# Tuning a nanobody against a glutaredoxin domain-containing protein

The starting design is a 116-residue nanobody with no reliably predicted position on its target, a glutaredoxin domain-containing protein from Rhabditida. All structures and binding outcomes here are computed; none is measured.

Target sequence: MNGGYMGVARQNGGYGYSYRSYIERQSRRYPVMIYTLVQCVPCNRAKHLLATTYPDVPSHYLELVGVEDWQRQLQADLHQMTGQVTFPYIFVCGDFIGGASNLFEMHKSGQLRQVLNNCMPRQ

Starting nanobody: QVQLVESGGGLVQPGGRLRLSCAASGFLFKFMDLQWYRQSPGTERELVAAIRALDGSTDYGDSVKGRFTISRDNAKTTVYLEMNSLKPEDTATYYCSATLARVTYWGRGTQVTVSS

Folding the sequences together gives this model.
Amino acid sequence: MNGGYMGVARQNGGYGYSYRSYIERQSRRYPVMIYTLVQCVPCNRAKHLLATTYPDVPSHYLELVGVEDWQRQLQADLHQMTGQVTFPYIFVCGDFIGGASNLFEMHKSGQLRQVLNNCMPRQ
Amino acid sequence: QVQLVESGGGLVQPGGRLRLSCAASGFLFKFMDLQWYRQSPGTERELVAAIRALDGSTDYGDSVKGRFTISRDNAKTTVYLEMNSLKPEDTATYYCSATLARVTYWGRGTQVTVSS
């Protein structure tokens, strides 16, 4: 299992802008919401799976370069909310389901199609 | 595919205790919200206890608050219900459920009977 990592995020000492409300809003807005990092192999594998096997699913990605303060704060908030420190961060139908390996396992079991069918507009 | 099997039900005297277990065979168990429900004949199924996946927060039905405790063990993919100070009105079939992305999976239930 491989996850991308964009650097050390402030976990406990940071004070300032929080992306928690943004993250929650985006997770409810799109059936699949993924936070990715450039040059991240697991991120690209997740994108590829969704593009090839789930082209019917509206998926949204926020891809980070990892050099700006707002990006480090976003990852810190993702870490605080989820307990995961590596990219990608994947939300399906409003729920955090982990990273790329979790998405692939959910896909192989048939569970991913089942939950997406339940939260998508009728086809 | 998530499957849920309850166990630990039985006959117990008023004031007694039981521990229900619900073993899951499901790949994403640690990301699922878990619940216990119960139903007596002629009544609607009611929520007994819930535990959230993300932060572990719990919620309880008013009639069991203080007497029952829900817990989860993600390594064993099992959810528990510790039932103390049992009363005849706790007699019911108890069901565990697991929810992810508004899809809910149900167990088949285990009977709890509290009588003198």
């Amino acid at each position: 299992m491989n996850g991308g990592y964009m650097g050390v995020a402030r976990q406990n000492g940071g004070y300032g802008y929080s992306y928690r409300s943004y993250i929650e809003r985006q997770s409810r807005r799109y059936p699949v919401m993924i936070y990715t990092l450039v040059q991240c192999v697991p991120c690209n594998r997740a994108k590829h799976l969704l593009a090839t096997t789930y082209p019917d699913v509206p998926s949204h990605y926020l891809e980070l370069v990892g050099v700006e303060d707002w990006q480090r704060q976003l990852q810190a908030d993702l870490h605080q909310m989820t307990g995961q420190v590596t990219f990608p961060y994947i939300f399906v139908c409003g729920d955090f389901i982990g990273g790329a390996s979790n998405l692939f396992e959910m896909h192989k079991s048939g569970q991913l199609r089942q939950v997406l069918n339940n939260c998508m507009p009728r086809q | 595919q998530v499957q849920l099997v309850e166990s630990g039900g039985g006959l117990v005297q008023p004031g007694g205790r039981l521990r229900l277990s619900c073993a899951a065979s499901g790949f994403l168990f640690k990301f699922m919200d878990l619940q216990w429900y119960r139903q007596s004949p002629g009544t609607e199924r009611e929520l007994v206890a819930a535990i959230r996946a993300l932060d572990g927060s719990t919620d309880y039905g008013d009639s069991v608050k203080g007497r029952f405790t829900i817990s989860r063990d993600n390594a064993k993919t099992t959810v528990y219900l510790e039932m103390n100070s049992l009363k005849p009105e706790d007699t019911a079939t108890y069901y565990c459920s697991a929810t992810l992305a508004r899809v809910t999976y149900w167990g088949r239930g285990t009977q709890v009977t509290v009588s003198s």

Residues are numbered sequentially along each chain, not by an antibody scheme. Every substitution lies in one of the nanobody's binding loops, CDR1 to CDR3. Each trial is compared with the best design so far, initially the starting design.

## Trial 1: F31->Y

This substitution adds a hydroxyl to F31 in CDR1, which has no assignable contacts yet. Predicted binding is essentially unchanged, and F31 stays. Y31 rests against target F96, I97 and G98, but acquiring a defined position brings no clear advantage.

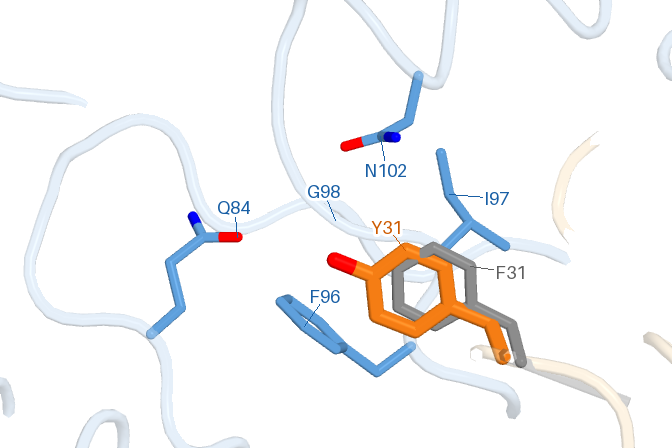
F31->Y near target F96, I97 and G98, with the old side chain gray, the new one orange and target residues blue. These views use one predicted model apiece and draw its polar contacts as dashes; the description keeps to bonds found in a majority of the models.

## Trial 2: F27->Y + Y105->H

F27 in CDR1 gains a hydroxyl, and Y105 in CDR3 takes a smaller ring; neither has known partners. The pair is predicted to impair binding and is dropped. The nanobody still lacks a dependable position, so contacts cannot explain the loss.

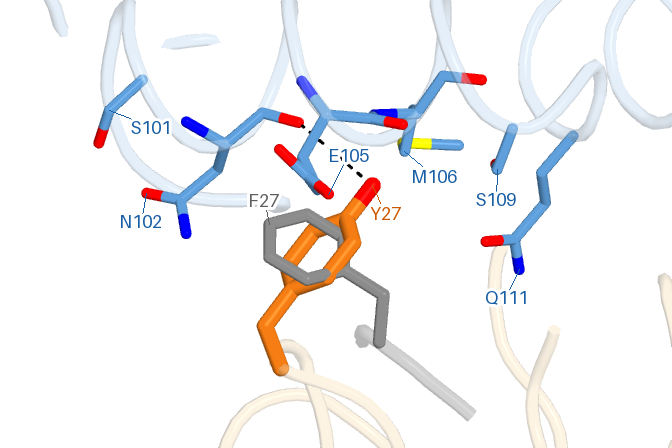
F27->Y beside target N102, E105, M106 and Q111.

## Trial 3: L54->H + Y105->F

Again without contacts to start from, L54 in CDR2 becomes more polar while Y105 loses its hydroxyl. Predicted affinity is lower, and neither change is kept. Placement remains uncertain, and the two effects cannot be separated.

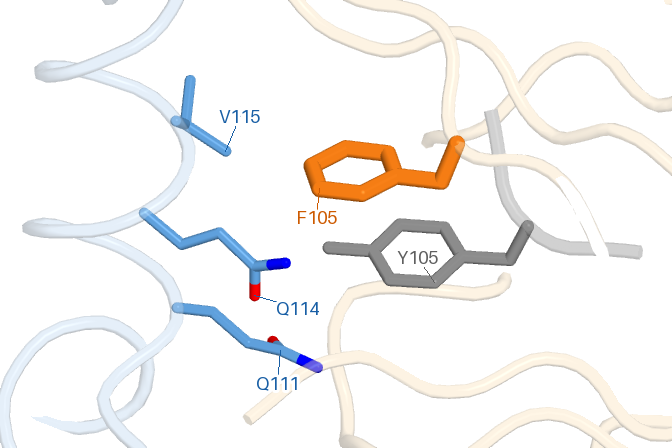
Y105->F with target Q111, Q114 and V115.

## Trial 4: F27->W + F31->K

Two CDR1 phenylalanines, their partners undefined, become a larger aromatic residue and a positively charged one. The result is a predicted loss, so the starting design stands. No trustworthy arrangement emerges to show why.

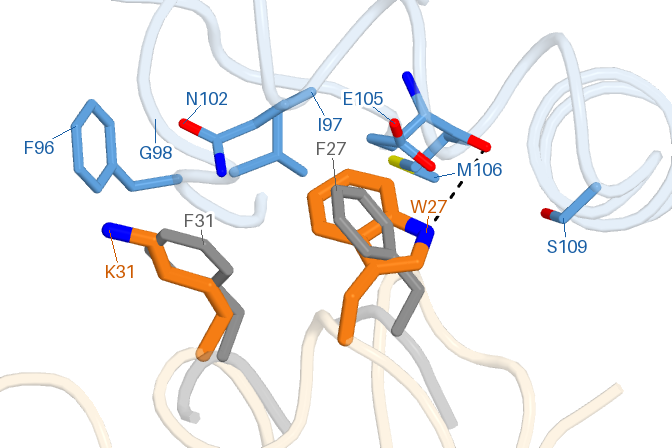
F27->W + F31->K near target F96, I97, N102 and M106.

## Trial 5: V103->T

V103 in CDR3, with no established contacts, trades a methyl group for a hydroxyl. This is predicted to stabilize the complex and is carried forward. The nanobody now has a defined position, with T103 hydrogen-bonding to N118 on a target helix. Threonine probably suits the site because it keeps valine's branched shape while offering the amide a polar partner.

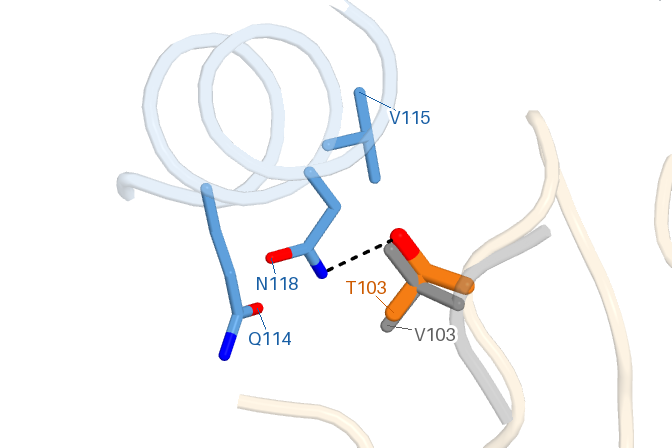
V103->T beside target Q114, V115 and N118.

## Trial 6: L28->G + L100->M

L28 in CDR1 lies against target N102 and M106, and L100 in CDR3 against target D95 and M106. Replacing both sharply reduces predicted binding, and the leucines stay. The variant cannot be placed reliably. Glycine removes packing surface and methionine is more flexible than leucine, so either could be responsible.

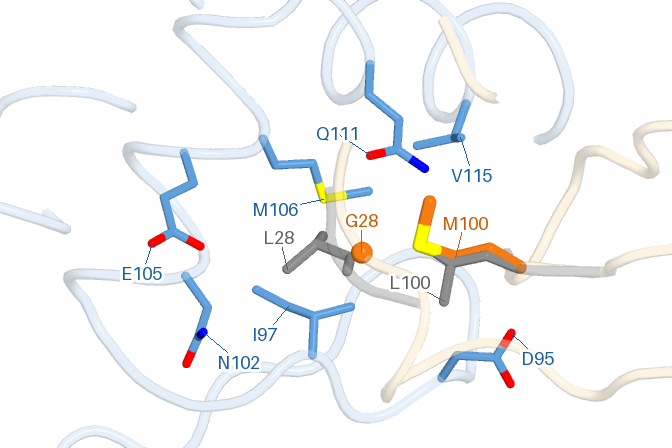
L28->G + L100->M overlaid on the earlier design's pose, near target D95, N102 and M106.

## Trial 7: L28->I + A53->P

L28, touching target N102 and M106, becomes its isomer, while A53 in CDR2, without steady contact, becomes proline. Predicted affinity is higher, making this the best design so far.

I28 keeps the same partners, and P53 has no lasting ones. Elsewhere, binder R102 now meets target C93 and N118, and binder D33 approaches the similarly charged target D95. Binder A101 and Y105 lose packing against target V115 and Q114, respectively. Both new residues restrict backbone motion and may help shape the loops, but neither can be credited alone.

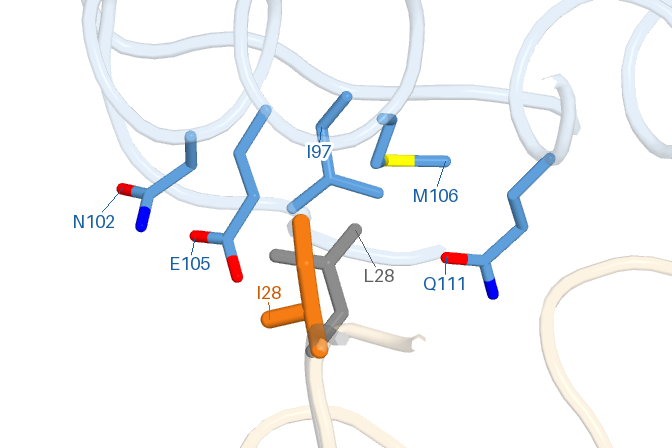
L28->I with target N102, E105 and M106.

## Trial 8: F27->Q + L54->W

Binder F27 leans on target Q111, and L54 on target T82. Exchanging them for glutamine and tryptophan is predicted to destabilize the complex, so both are retained.

Q27 only grazes the target. W54 reaches target T82, F96, I97 and G98 and hydrogen-bonds to the F96 backbone. However, the nanobody shifts, separating its L100 from target M106 and its A101 from target V92 and C93, although L100 picks up target D95. The added CDR2 contacts may come at the expense of CDR3 packing.

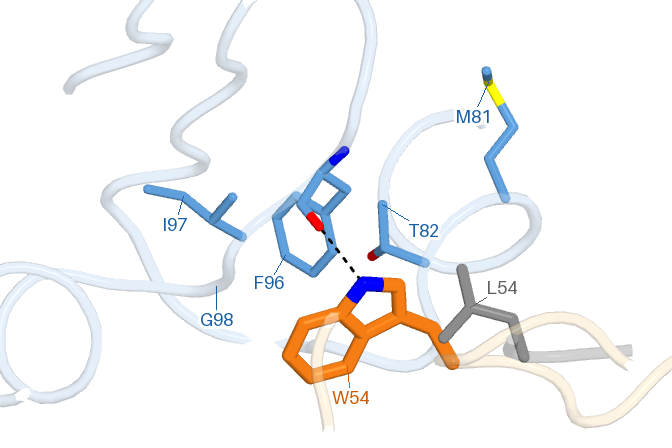
L54->W among target T82, F96, I97 and G98.

## Trial 9: L54->K

Lysine replaces the leucine that sits against target T82. Predicted binding is reduced, and L54 remains. K54 contacts target M81 and hydrogen-bonds to the Q80 and M81 backbones, but it also lies near the target's positive R20. Binder R102 loses its packing as well. Repulsion and this loss plausibly outweigh the new bonds.

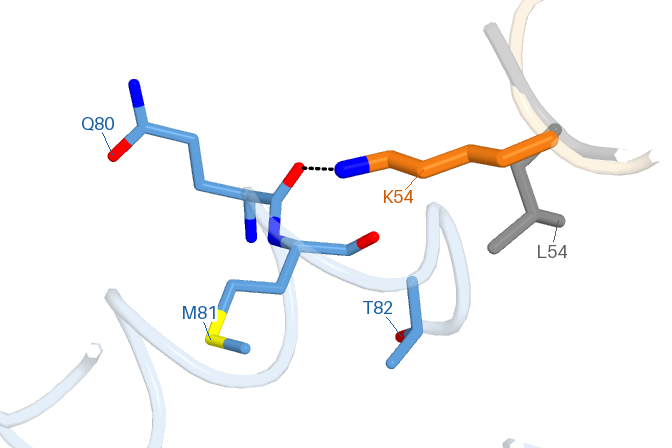
L54->K beside target Q80, M81 and T82.

## Trial 10: A101->Y + Y105->I

In CDR3, A101 nestles against target V92 and C93, its backbone hydrogen-bonding to target D95, while Y105 hydrogen-bonds to target Q114. The substitutions bring a large predicted loss and are discarded. No dependable binding position survives. Tyrosine may overfill alanine's space, and isoleucine cannot supply the side-chain bond, so both are suspects.

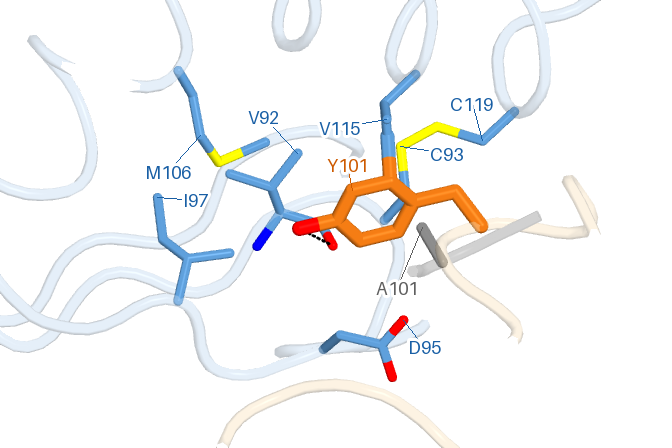
A101->Y near target V92, C93 and D95.

## Trial 11: I28->W

A large indole replaces the side chain of I28, which contacts target N102 and M106. Predicted affinity is about the same, so I28 stays. W28 keeps M106 and trades N102 for target Q111, suggesting that this site accommodates bulk without rewarding it.

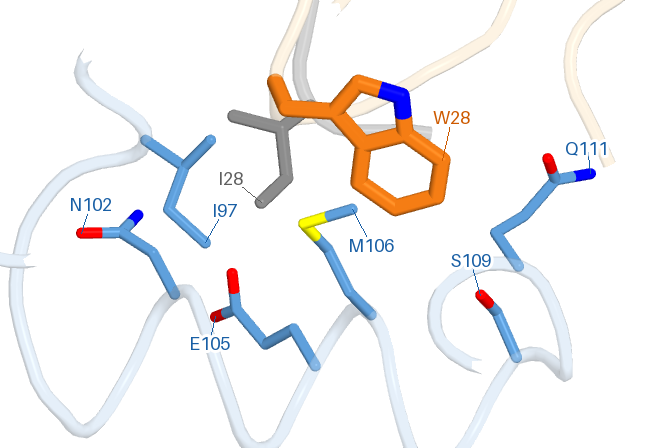
I28->W with target N102, M106 and Q111.

## Trial 12: G26->A + L54->F

G26 in CDR1 skims target S109 and Q111, and L54 touches target T82. Enlarging both is predicted to impair binding, and neither change is adopted. A26 only brushes Q111, while F54 meets target F96 instead of T82. Binder L100 swaps target M106 for D95, and A101 loses target C93. As in trial 8, a ring at 54 may disturb CDR3, though the second substitution clouds that reading.

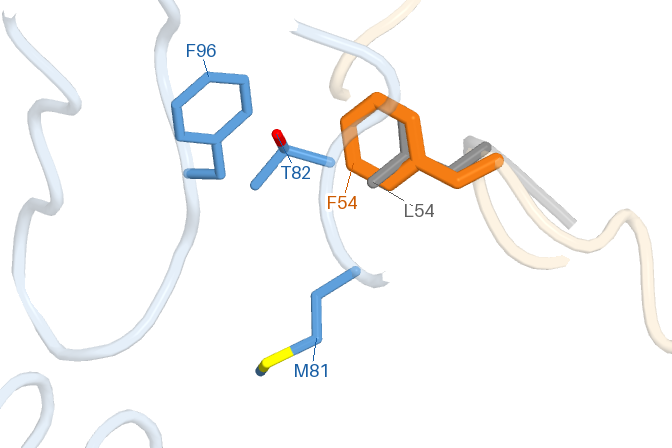
L54->F beside target M81, T82 and F96.

## Trial 13: D33->S

D33 in CDR1, close to the likewise negative target D95, becomes a small neutral residue. Predicted binding is improved, and S33 joins the best design so far. It makes no steady target contact, so the benefit most likely comes from relieving repulsion. A substitution can help without adding an interaction.

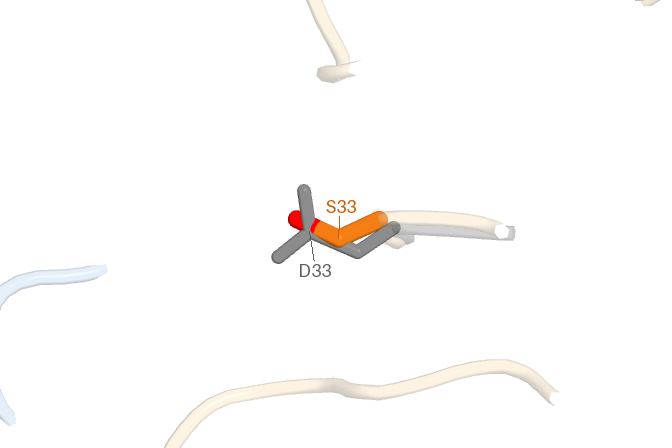
D33->S, with no target residue close enough to be drawn.

## Trial 14: Y105->H

Y105, hydrogen-bonded to target Q114, becomes histidine, this time on its own. Predicted affinity is much lower, and tyrosine is retained. H105 scarcely reaches Q114, and the bond is gone. Although histidine can form hydrogen bonds, it is probably too short to stand in for the tyrosine hydroxyl here.

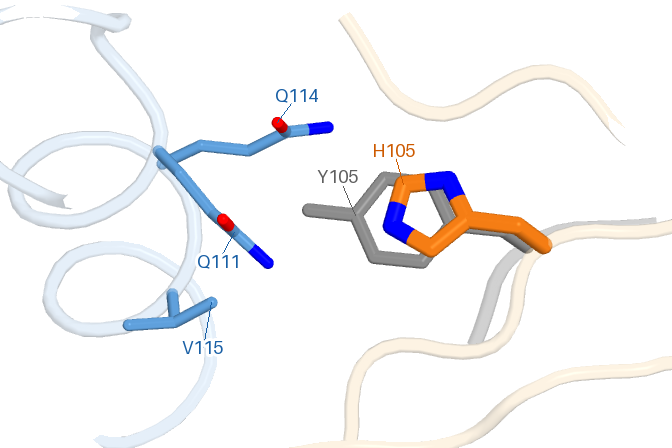
Y105->H near target Q111, Q114 and V115.

## Trial 15: F31->L + L100->E

F31 covers target F96, I97, G98 and N102, while L100 rests on target D95 and I97. The pair of substitutions is predicted to destabilize the complex severely and is dropped. The nanobody's placement becomes uncertain. Leucine lacks the broad aromatic face, and glutamate would put negative charge beside D95; either or both may matter.

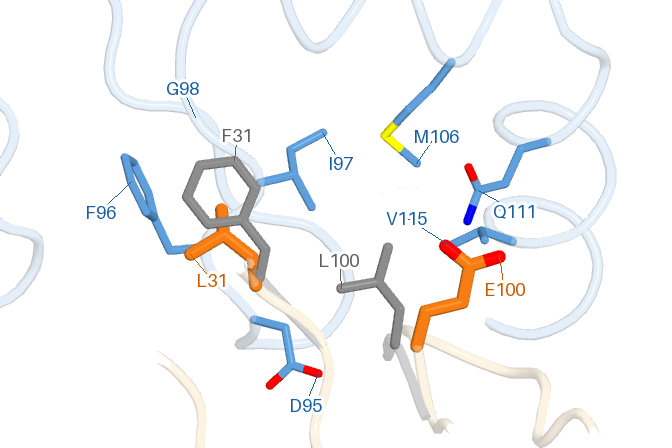
F31->L + L100->E overlaid on the earlier design's pose, near target D95, F96, I97 and G98.

## Trial 16: F27->M + R102->N

F27 now only brushes target Q111, and R102 in CDR3 lies along target C93 and N118. Predicted binding is effectively unchanged, so the best design so far stands. M27 remains peripheral. Binder N102 gives up C93 but contacts N118 and hydrogen-bonds to its backbone, perhaps an even trade.

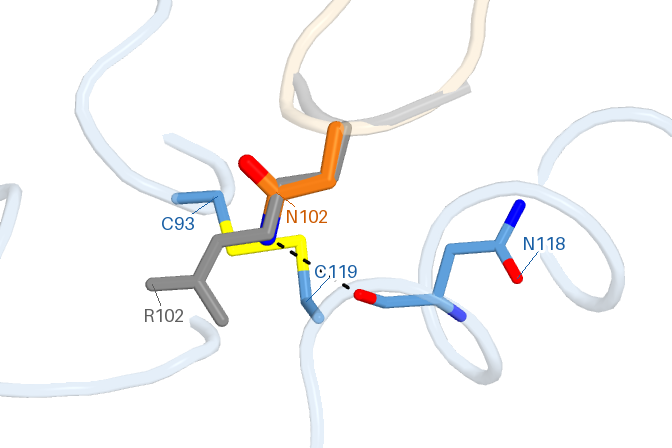
R102->N with target C93, N118 and C119.

## Trial 17: K30->I + M32->Y

In CDR1, K30 has no persistent target contact, and M32 just grazes target Q111. Changing them yields a predicted gain, and both substitutions are kept. The new side chains engage the target no more than the old ones. However, the binder's G26 backbone now hydrogen-bonds to Q111, and T103 meets target Q114. The effect may be indirect, through loop shape, and cannot be assigned to either residue.

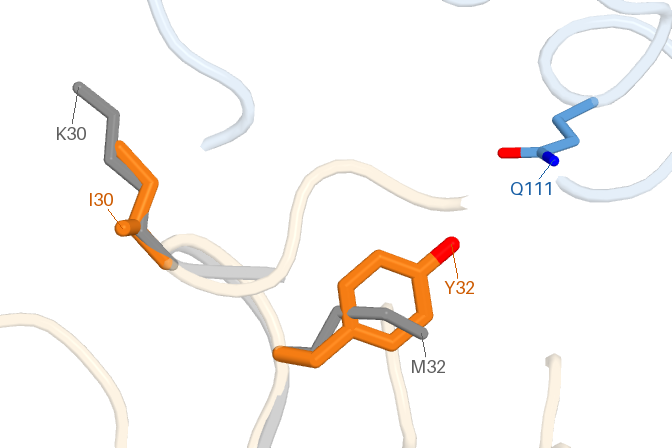
K30->I + M32->Y with target Q111.

## Trial 18: G26->S + A101->Y

G26 bonds through its backbone to target Q111; A101 does so to target D95 while fitting against target V92 and C93. Predicted binding is greatly reduced, and the variant is set aside. It has no reliable position on the target. Crowding by Y101 would fit trial 10 too, although serine might also disrupt a conformation that needs glycine.

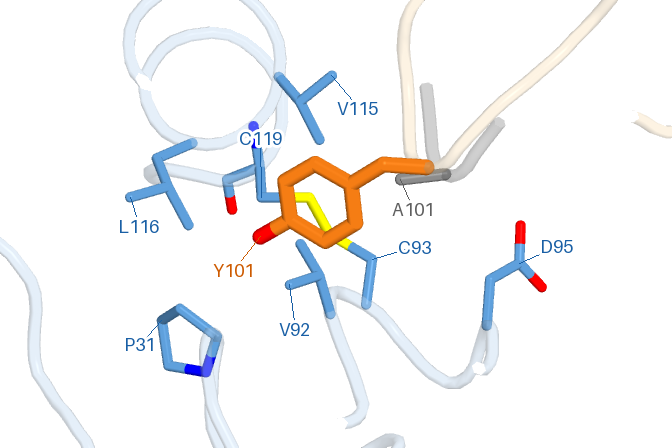
A101->Y overlaid on the earlier design's pose, near target V92, C93 and D95.

## The final design

The overall best comes from trial 17 and carries L28->I + K30->I + M32->Y + D33->S + A53->P + V103->T. Its predicted affinity is far higher than the starting design's, though the modelled interface is only moderately confident.

Final nanobody: QVQLVESGGGLVQPGGRLRLSCAASGFIFIFYSLQWYRQSPGTERELVAAIRPLDGSTDYGDSVKGRFTISRDNAKTTVYLEMNSLKPEDTATYYCSATLARTTYWGRGTQVTVSS

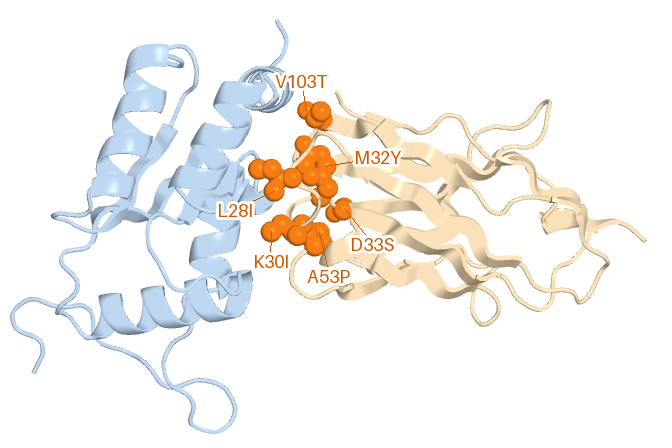
The final complex, with the target pale blue, the binder pale orange and side chains that differ from the start as orange spheres.

## What this target wants from a binder

The predictions favor nonpolar side chains along the target's V92 to G98 stretch: an aromatic ring at binder position 31 over F96 to G98, leucine at 100 against D95 and I97, and a small alanine at 101 beside V92 and C93. At binder position 54, leucine meets target T82 and F96, and every variant replacing it fares worse. Position 28 accepts hydrophobic residues of different sizes, with isoleucine finally resting on target N102 and E105.

Along the target's Q111 to N118 helix, the models favor well-placed hydrogen bonds: binder T103 to N118, Y105 to Q114, and the G26 backbone to Q111. Binder R102 adds packing on target C93 and N118 but appears replaceable. I30, Y32 and P53 arrive in favorable pairs and may support the loops indirectly.

The predictions argue against negative charge near target D95, lysine at binder position 54 near target R20, and histidine at 105. Bulk at 101 and glycine at 28 also look risky, though that evidence comes only from paired substitutions.